Mutations in a minibinder against a cystatin domain-containing protein

The site on this eukaryotic cystatin domain-containing protein poses a problem of mixed chemistry. Aromatic rings lie among histidines, amides and charges of both signs, so a binder must cover nonpolar surface while finding partners for the polar groups beside it. All structures and binding effects described here are inferred by computation rather than observed.

Target sequence: MSSVSKNQMGPVKDVDPKIAEIVSTREIKHAAIHALHEKHRENKMHKFVEDNFQEHVQAWKPLKYAEEVVAYGVNYFVKVQIAPTLCVHIRVHRQKHHDVWDFYSLHETIKHNQATCIWTIDEPLVYFNA

Starting binder: QLLFFRFFLLFGDDDDDDDDDDDDNEELYMIRRLFRRFERAINDYLSGLITREELEELAEEILRIAYNNFRHYYRYFREYVRERLRRVQ

A model of the two together, with the target as the first chain:
């Protein structure tokens, strides 16, 4: 059961092999990379550019996740390592009645008065709805 | 308009190639994923698998994603979603 006013992300856990595999599929990883590229073009990820985008793709390693049950399925919030100290936090949706998983968005935050999708490995995975 | 027409032409395909990547195509790639997700929900609704409320909640969610991530095409995508929902009454 999910309601419009329910902004509850479940407990954050270490990824298991199934979640790690799904989040690392070509389709999910490519969608997240396209979203990162788009945010970079908007000059929100200037630090990410300096670290070579392709190297971050190759370092792709899911670390933590949490679930949110919604009306049409389940949202998965996933902390993914993209460099030794850097992560992105992504939202992935599994459709109700189907085993279909789709990338939704990257979690954007404000650091030093600038928008960024880069999180440190030590920053907690938290809810976002964007 | 013409953009909607081209929009529909792109949505019939399963995009599994990364071939002619132009930075201008990134928003279309993302929007195609939202289009496919929306159409699957439409089919679930027409098949009785989900309620109208569930369909509309998904529609609101994908429009929020579109608004935040590809604002250039947001209004066209919104009009598509709204018209599609109206037609499946």
């Amino acid at each position: 059961m999910s309601s419009v006013s329910k902004n509850q992300m479940g407990p954050v856990k270490d990824v298991d092999p199934k979640i790690a595999e799904i989040v690392s599929t070509r389709e999910i990883k490519h969608a997240a990379i396209h979203a990162l590229h788009e945010k970079h073009r908007e000059n929100k990820m200037h630090k990410f550019v300096e670290d070579n985008f392709q190297e971050h793709v190759q370092a792709w390693k899911p670390l933590k996740y949490a679930e949110e049950v919604v009306a049409y399925g389940v949202n998965y919030f996933v902390k993914v390592q993209i460099a030794p100290t850097l992560c992105v936090h992504i939202r992935v949706h599994r459709q109700k009645h189907h085993d279909v998983w789709d990338f939704y968005s990257l979690h954007e935050t404000i650091k030093h008065n600038q928008a960024t999708c880069i999180w440190t490995i030590d920053e907690p995975l938290v809810y976002f709805n964007a | 308009q013409l953009l909607f027409f081209r929009f529909f032409l792109l949505f019939g395909d399963d995009d599994d190639d990364d071939d002619d990547d132009d930075d201008d195509n990134e928003e279309l790639y993302m929007i195609r994923r939202l289009f496919r997700r929306f159409e699957r929900a439409i089919n679930d609704y027409l098949s009785g698998l989900i309620t109208r409320e569930e369909l509309e909640e998904l529609a609101e969610e994908i429009l929020r994603i579109a608004y935040n991530n590809f604002r250039h095409y947001y209004r066209y995508f919104r009009e598509y979603v709204r018209e599609r929902l109206r037609r499946v009454q």

The 89-residue binder meets the target mainly through its second and third helices. Every mutation is in the binder, and each variant is compared with the parent, the best design up to that point.

(1) L58Q sends computed binding down. In the parent, L58 on helix 3 rests against target Y72, whereas the variant cannot be placed reliably on the target. A polar amide is probably a poor substitute for leucine beside this ring.

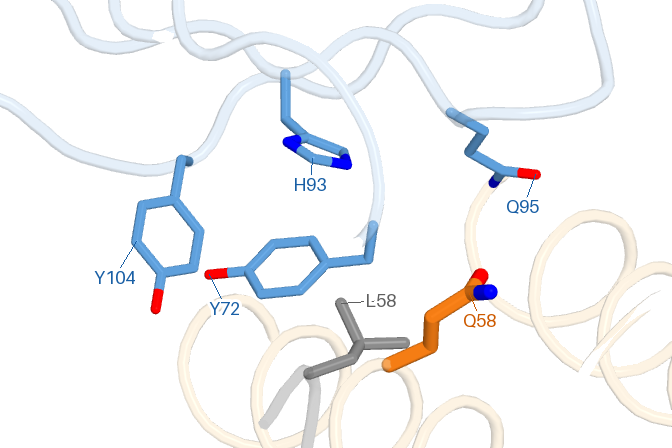
L58Q near target Y72, H93 and Y104, with the old side chain gray, the new one orange and target residues blue. Here and below, any dashes link polar atoms that lie close in one sampled model; the text goes by what most predictions agree on, which may be fewer bonds.

(2) With D20L, computed binding holds level. The loop residue D20 has no lasting partner. Leucine reaches target H30, but binder R64 stops packing against target N129, and the variant is not kept.

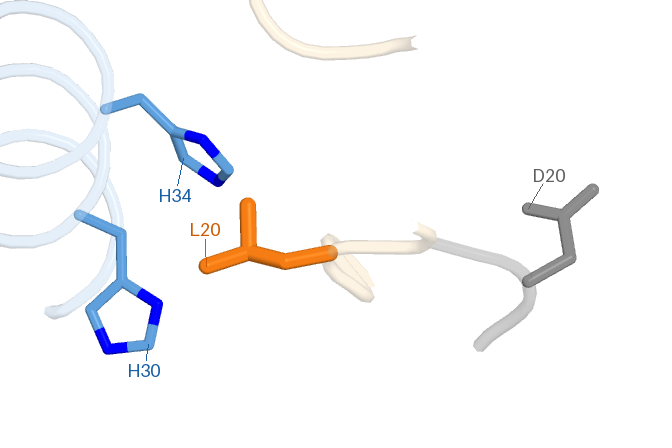
D20L near target H30 and H34, with the old binder overlaid on the new pose.

(3) D16N and E27Q together take computed binding up. Loop position 16 makes no persistent contact in either form. On helix 2, binder E27 lies close to the like charge of target E38, while Q27 hydrogen-bonds to that residue and packs against it. Relief of repulsion is a plausible cause, although the two mutations are not separated. Both enter the parent.

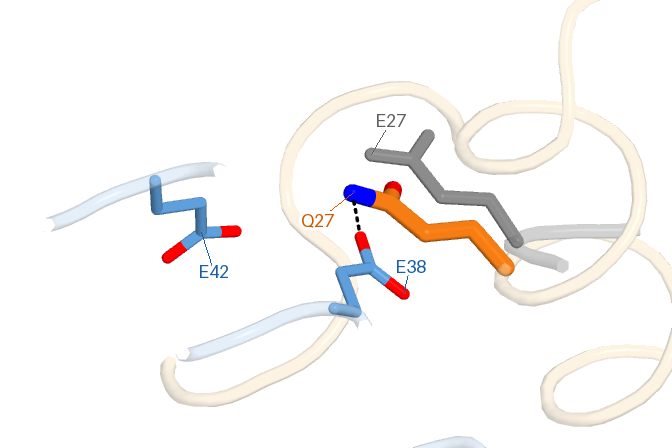
E27Q near target E38 and E42.

(4) Computed binding goes down with R64S. The helix 3 arginine hydrogen-bonds to target N129 and lies against it, and the serine variant has no dependable docked structure. Serine is probably too short to span that distance.

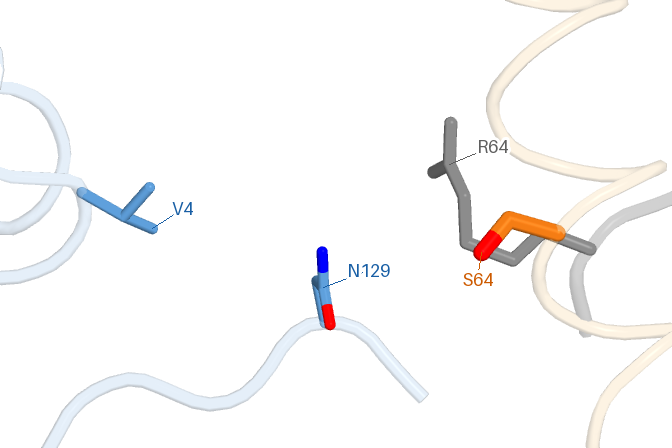
R64S near target V4 and N129.

(5) Q27F paired with E57Q brings computed binding down. Phenylalanine cannot reproduce the hydrogen bond from Q27 to target E38. On helix 3, E57 touches target A71 and forms a salt bridge with target K6, which a neutral amide cannot do. The variant's placement is uncertain, and either mutation could be responsible.

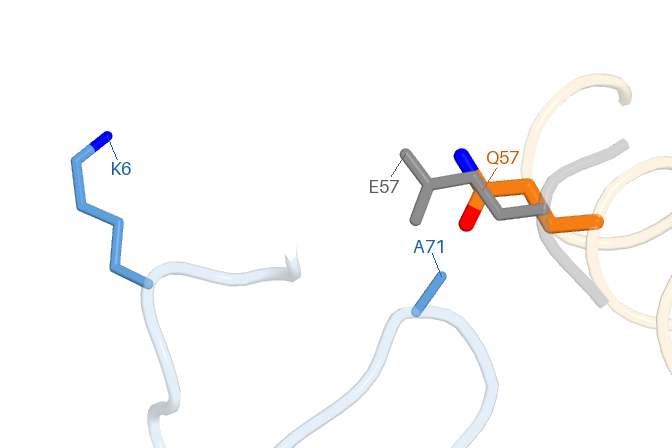
E57Q near target K6 and A71.

(6) For E57W, computed binding goes up. Tryptophan gives up the salt bridge to target K6 but spreads across the target loop residues V70, A71 and Y72. Covering this largely nonpolar patch seems to outweigh both the lost ion pair and the loss of binder E61's contacts with target N75 and Y104. W57 is carried forward.

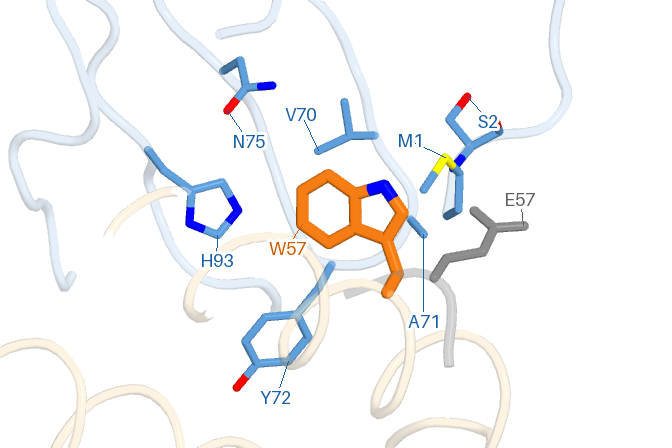
E57W near target V70, A71 and Y72.

(7) E54D drives computed binding sharply down. E54, on helix 3, touches target A71 and forms a salt bridge with target K96; with aspartate, no reliable complex emerges. The charge is unchanged, so the likely difficulty is reach, since aspartate is one methylene shorter.

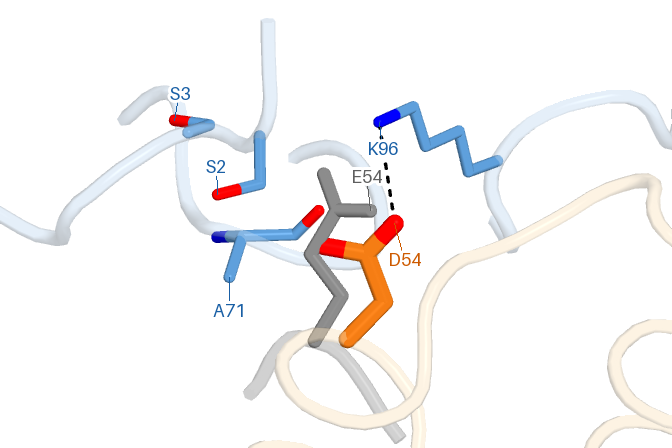
E54D near target A71 and K96.

(8) When D20L is combined with R37Q, computed binding goes up. Position 20 has no stable contact before or after. On helix 2, R37 hydrogen-bonds to target H93 and Q95 and packs against target Q95, D102 and Y104. Q37 leaves D102 and the H93 backbone, keeps the other contacts and adds a hydrogen bond to Y104. A compact amide may fit these polar neighbors better. Because D20L alone made no difference in an earlier parent, R37Q is the likelier source of the gain. Both are retained.

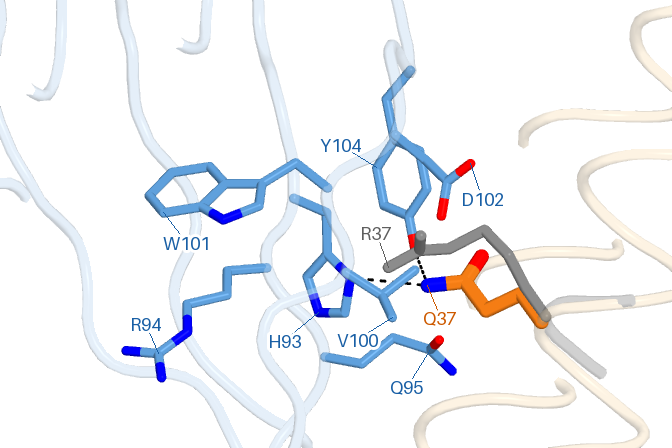
R37Q near target H93, Q95, D102 and Y104.

(9) R40L moves computed binding up. R40, on helix 2, hydrogen-bonds to target Q95 and lies against target Q95, H98 and V100. Leucine keeps only the packing with Q95 and H98, while elsewhere binder F70 meets target F103 and binder D23 touches target E38. Position 40 appears to need nonpolar bulk more than a charge or hydrogen bond. L40 joins the parent.

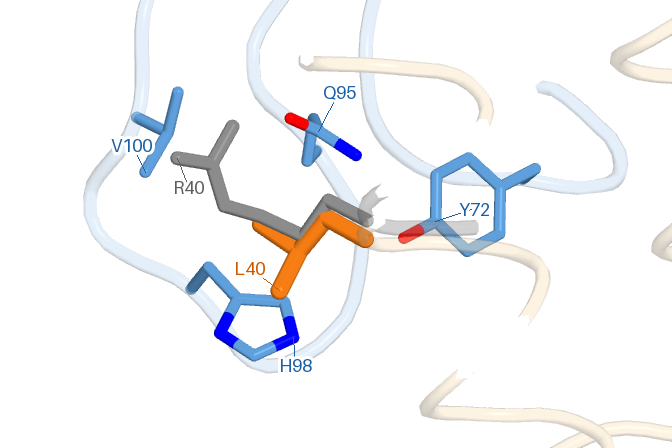
R40L near target Q95, H98 and V100.

(10) With D44M and W57E, computed binding goes far down. D44, on helix 2, hydrogen-bonds to target Y72 and H98, a role for which methionine is poorly equipped. W57E withdraws the large ring from target V70, A71 and Y72. The variant has no trustworthy pose, and the loss cannot be apportioned.

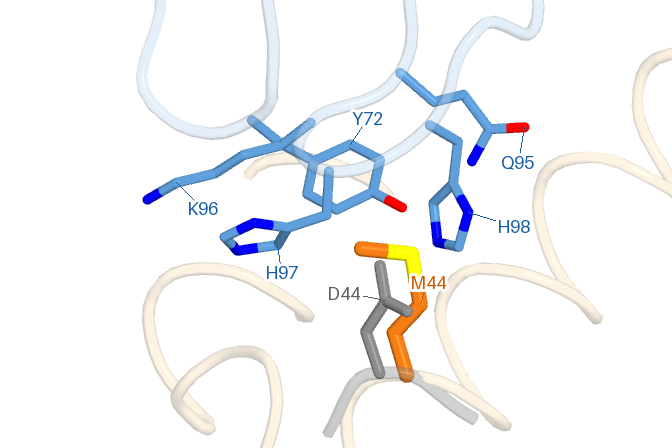
D44M near target Y72 and H98, with the variant overlaid on the earlier design's pose.

(11) Computed binding goes down with L58V. Valine still touches target Y72, as leucine does. Binder A41 gains a backbone hydrogen bond to that tyrosine, and binder Q37 loses one to target Q95. Together with L58Q, this suggests that leucine's size and shape matter as well as its nonpolar character.

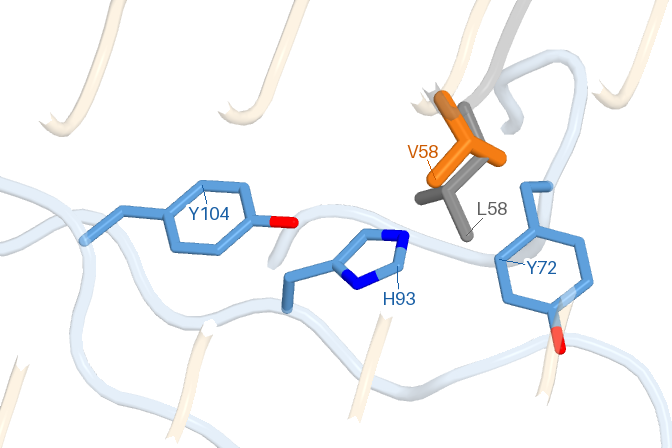
L58V near target Y72, H93 and Y104.

(12) D44M with L58Q pushes computed binding steeply down. The pair replaces both a hydrogen-bond partner and a packing partner of target Y72, and the docked arrangement becomes uncertain. L58Q alone cost less in the starting design, which hints that D44M adds to the damage.

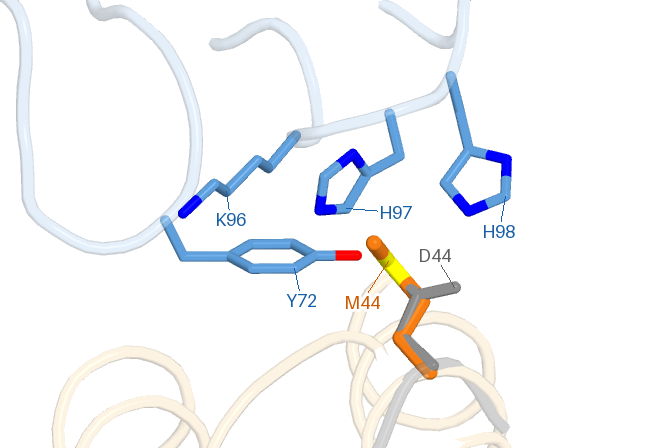
D44M near target Y72, H97 and H98, with the variant superposed on the earlier design's pose.

(13) A41S and E61W together send computed binding a long way down. Binder A41, on helix 2, sits against target Y72, and E61, on helix 3, forms a salt bridge with target R91. No convincing complex is obtained. A hydroxyl may be unwelcome beside the ring, or tryptophan may crowd the site while removing the ion pair; the variant does not distinguish these.

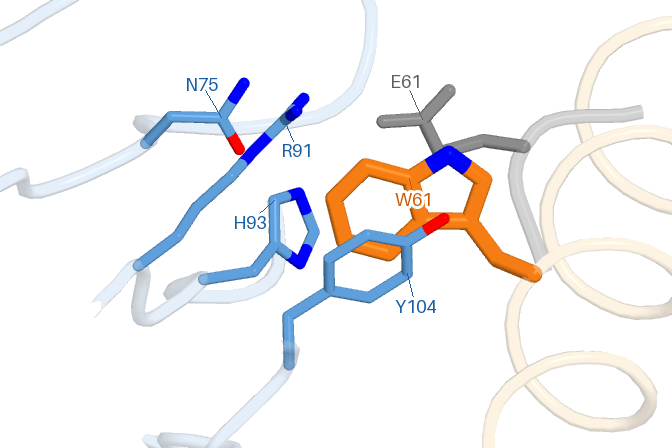
E61W near target N75, R91, H93 and Y104.

(14) E26I leaves computed binding essentially unchanged. E26, on helix 2, touches only target H34, whereas isoleucine contacts A31, H34, A35 and E38 along the target helix. Binder D19 and L20 also gain contacts, but binder D23 loses its hydrogen bond to target H34. These shifts may cancel, and the parent keeps E26.

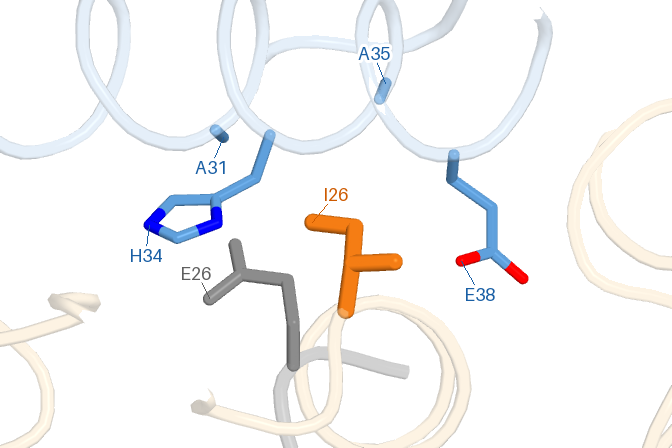
E26I near target A31, H34, A35 and E38.

(15) Under D44M and E54Q, computed binding goes down heavily. The mutations remove the carboxylate that bonds to target Y72 and H98 and the one that pairs with target K96. The variant cannot be positioned with confidence, and either loss may contribute.

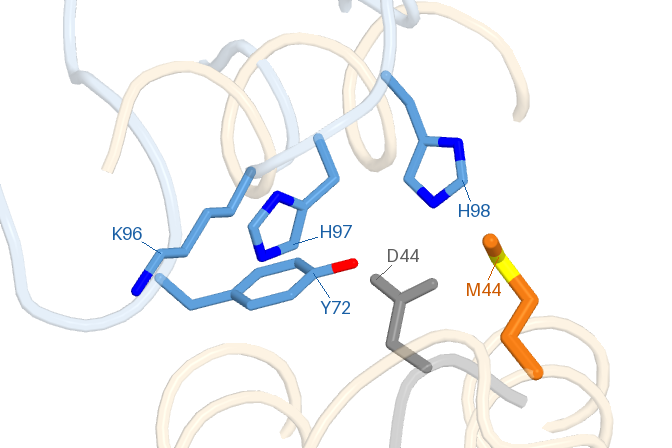
D44M near target Y72, K96 and H98, with the variant placed on the earlier design's pose.

(16) D17I with D44M takes computed binding far down. The variant again lacks a reliable pose. D17 is a loop residue with no regular target partner, so suspicion falls on the loss of D44's hydrogen bonds to target Y72 and H98. Every variant containing D44M fares badly, although it is never tested alone.

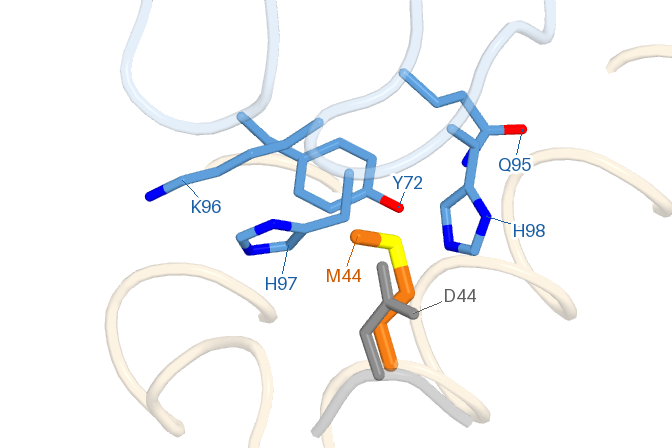
D44M near target Y72, Q95 and H98, with the variant overlaid on the earlier design's pose.

The best design is variant 9, which carries D16N, D20L, E27Q, R37Q, R40L and E57W. Its computed binding is far above that of the starting binder, and its interface is predicted with confidence.

Final binder: QLLFFRFFLLFGDDDNDDDLDDDDNEQLYMIRRLFRQFELAINDYLSGLITREELEWLAEEILRIAYNNFRHYYRYFREYVRERLRRVQ

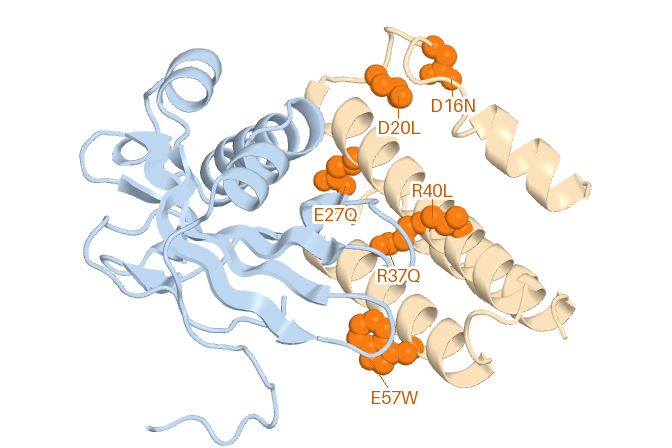
The final complex, with the target pale blue, the binder pale orange and side chains that differ from the start shown as orange spheres.

The predictions favor a binder that surrounds target Y72 with well-fitted nonpolar side chains: tryptophan at binder position 57, leucine at 58, and the untested I50 alongside A41. Against the neighboring target strands, they favor an amide at 37 for H93, Q95 and Y104, and leucine at 40 for Q95 and H98. Polar anchors appear to need the right length and chemistry: glutamate at 54 for target K96, arginine at 64 for target N129, and probably aspartate at 44 for target Y72 and H98. Paired mutations give weaker support for glutamate at 61 opposite target R91 and a neutral amide at 27, although Q27 has no steady contact in the final complex. The changes to avoid are shortening 54 or 64, making 58 smaller or polar, and putting methionine at 44. Extra nonpolar contact from 20 or 26 alone brings no predicted gain.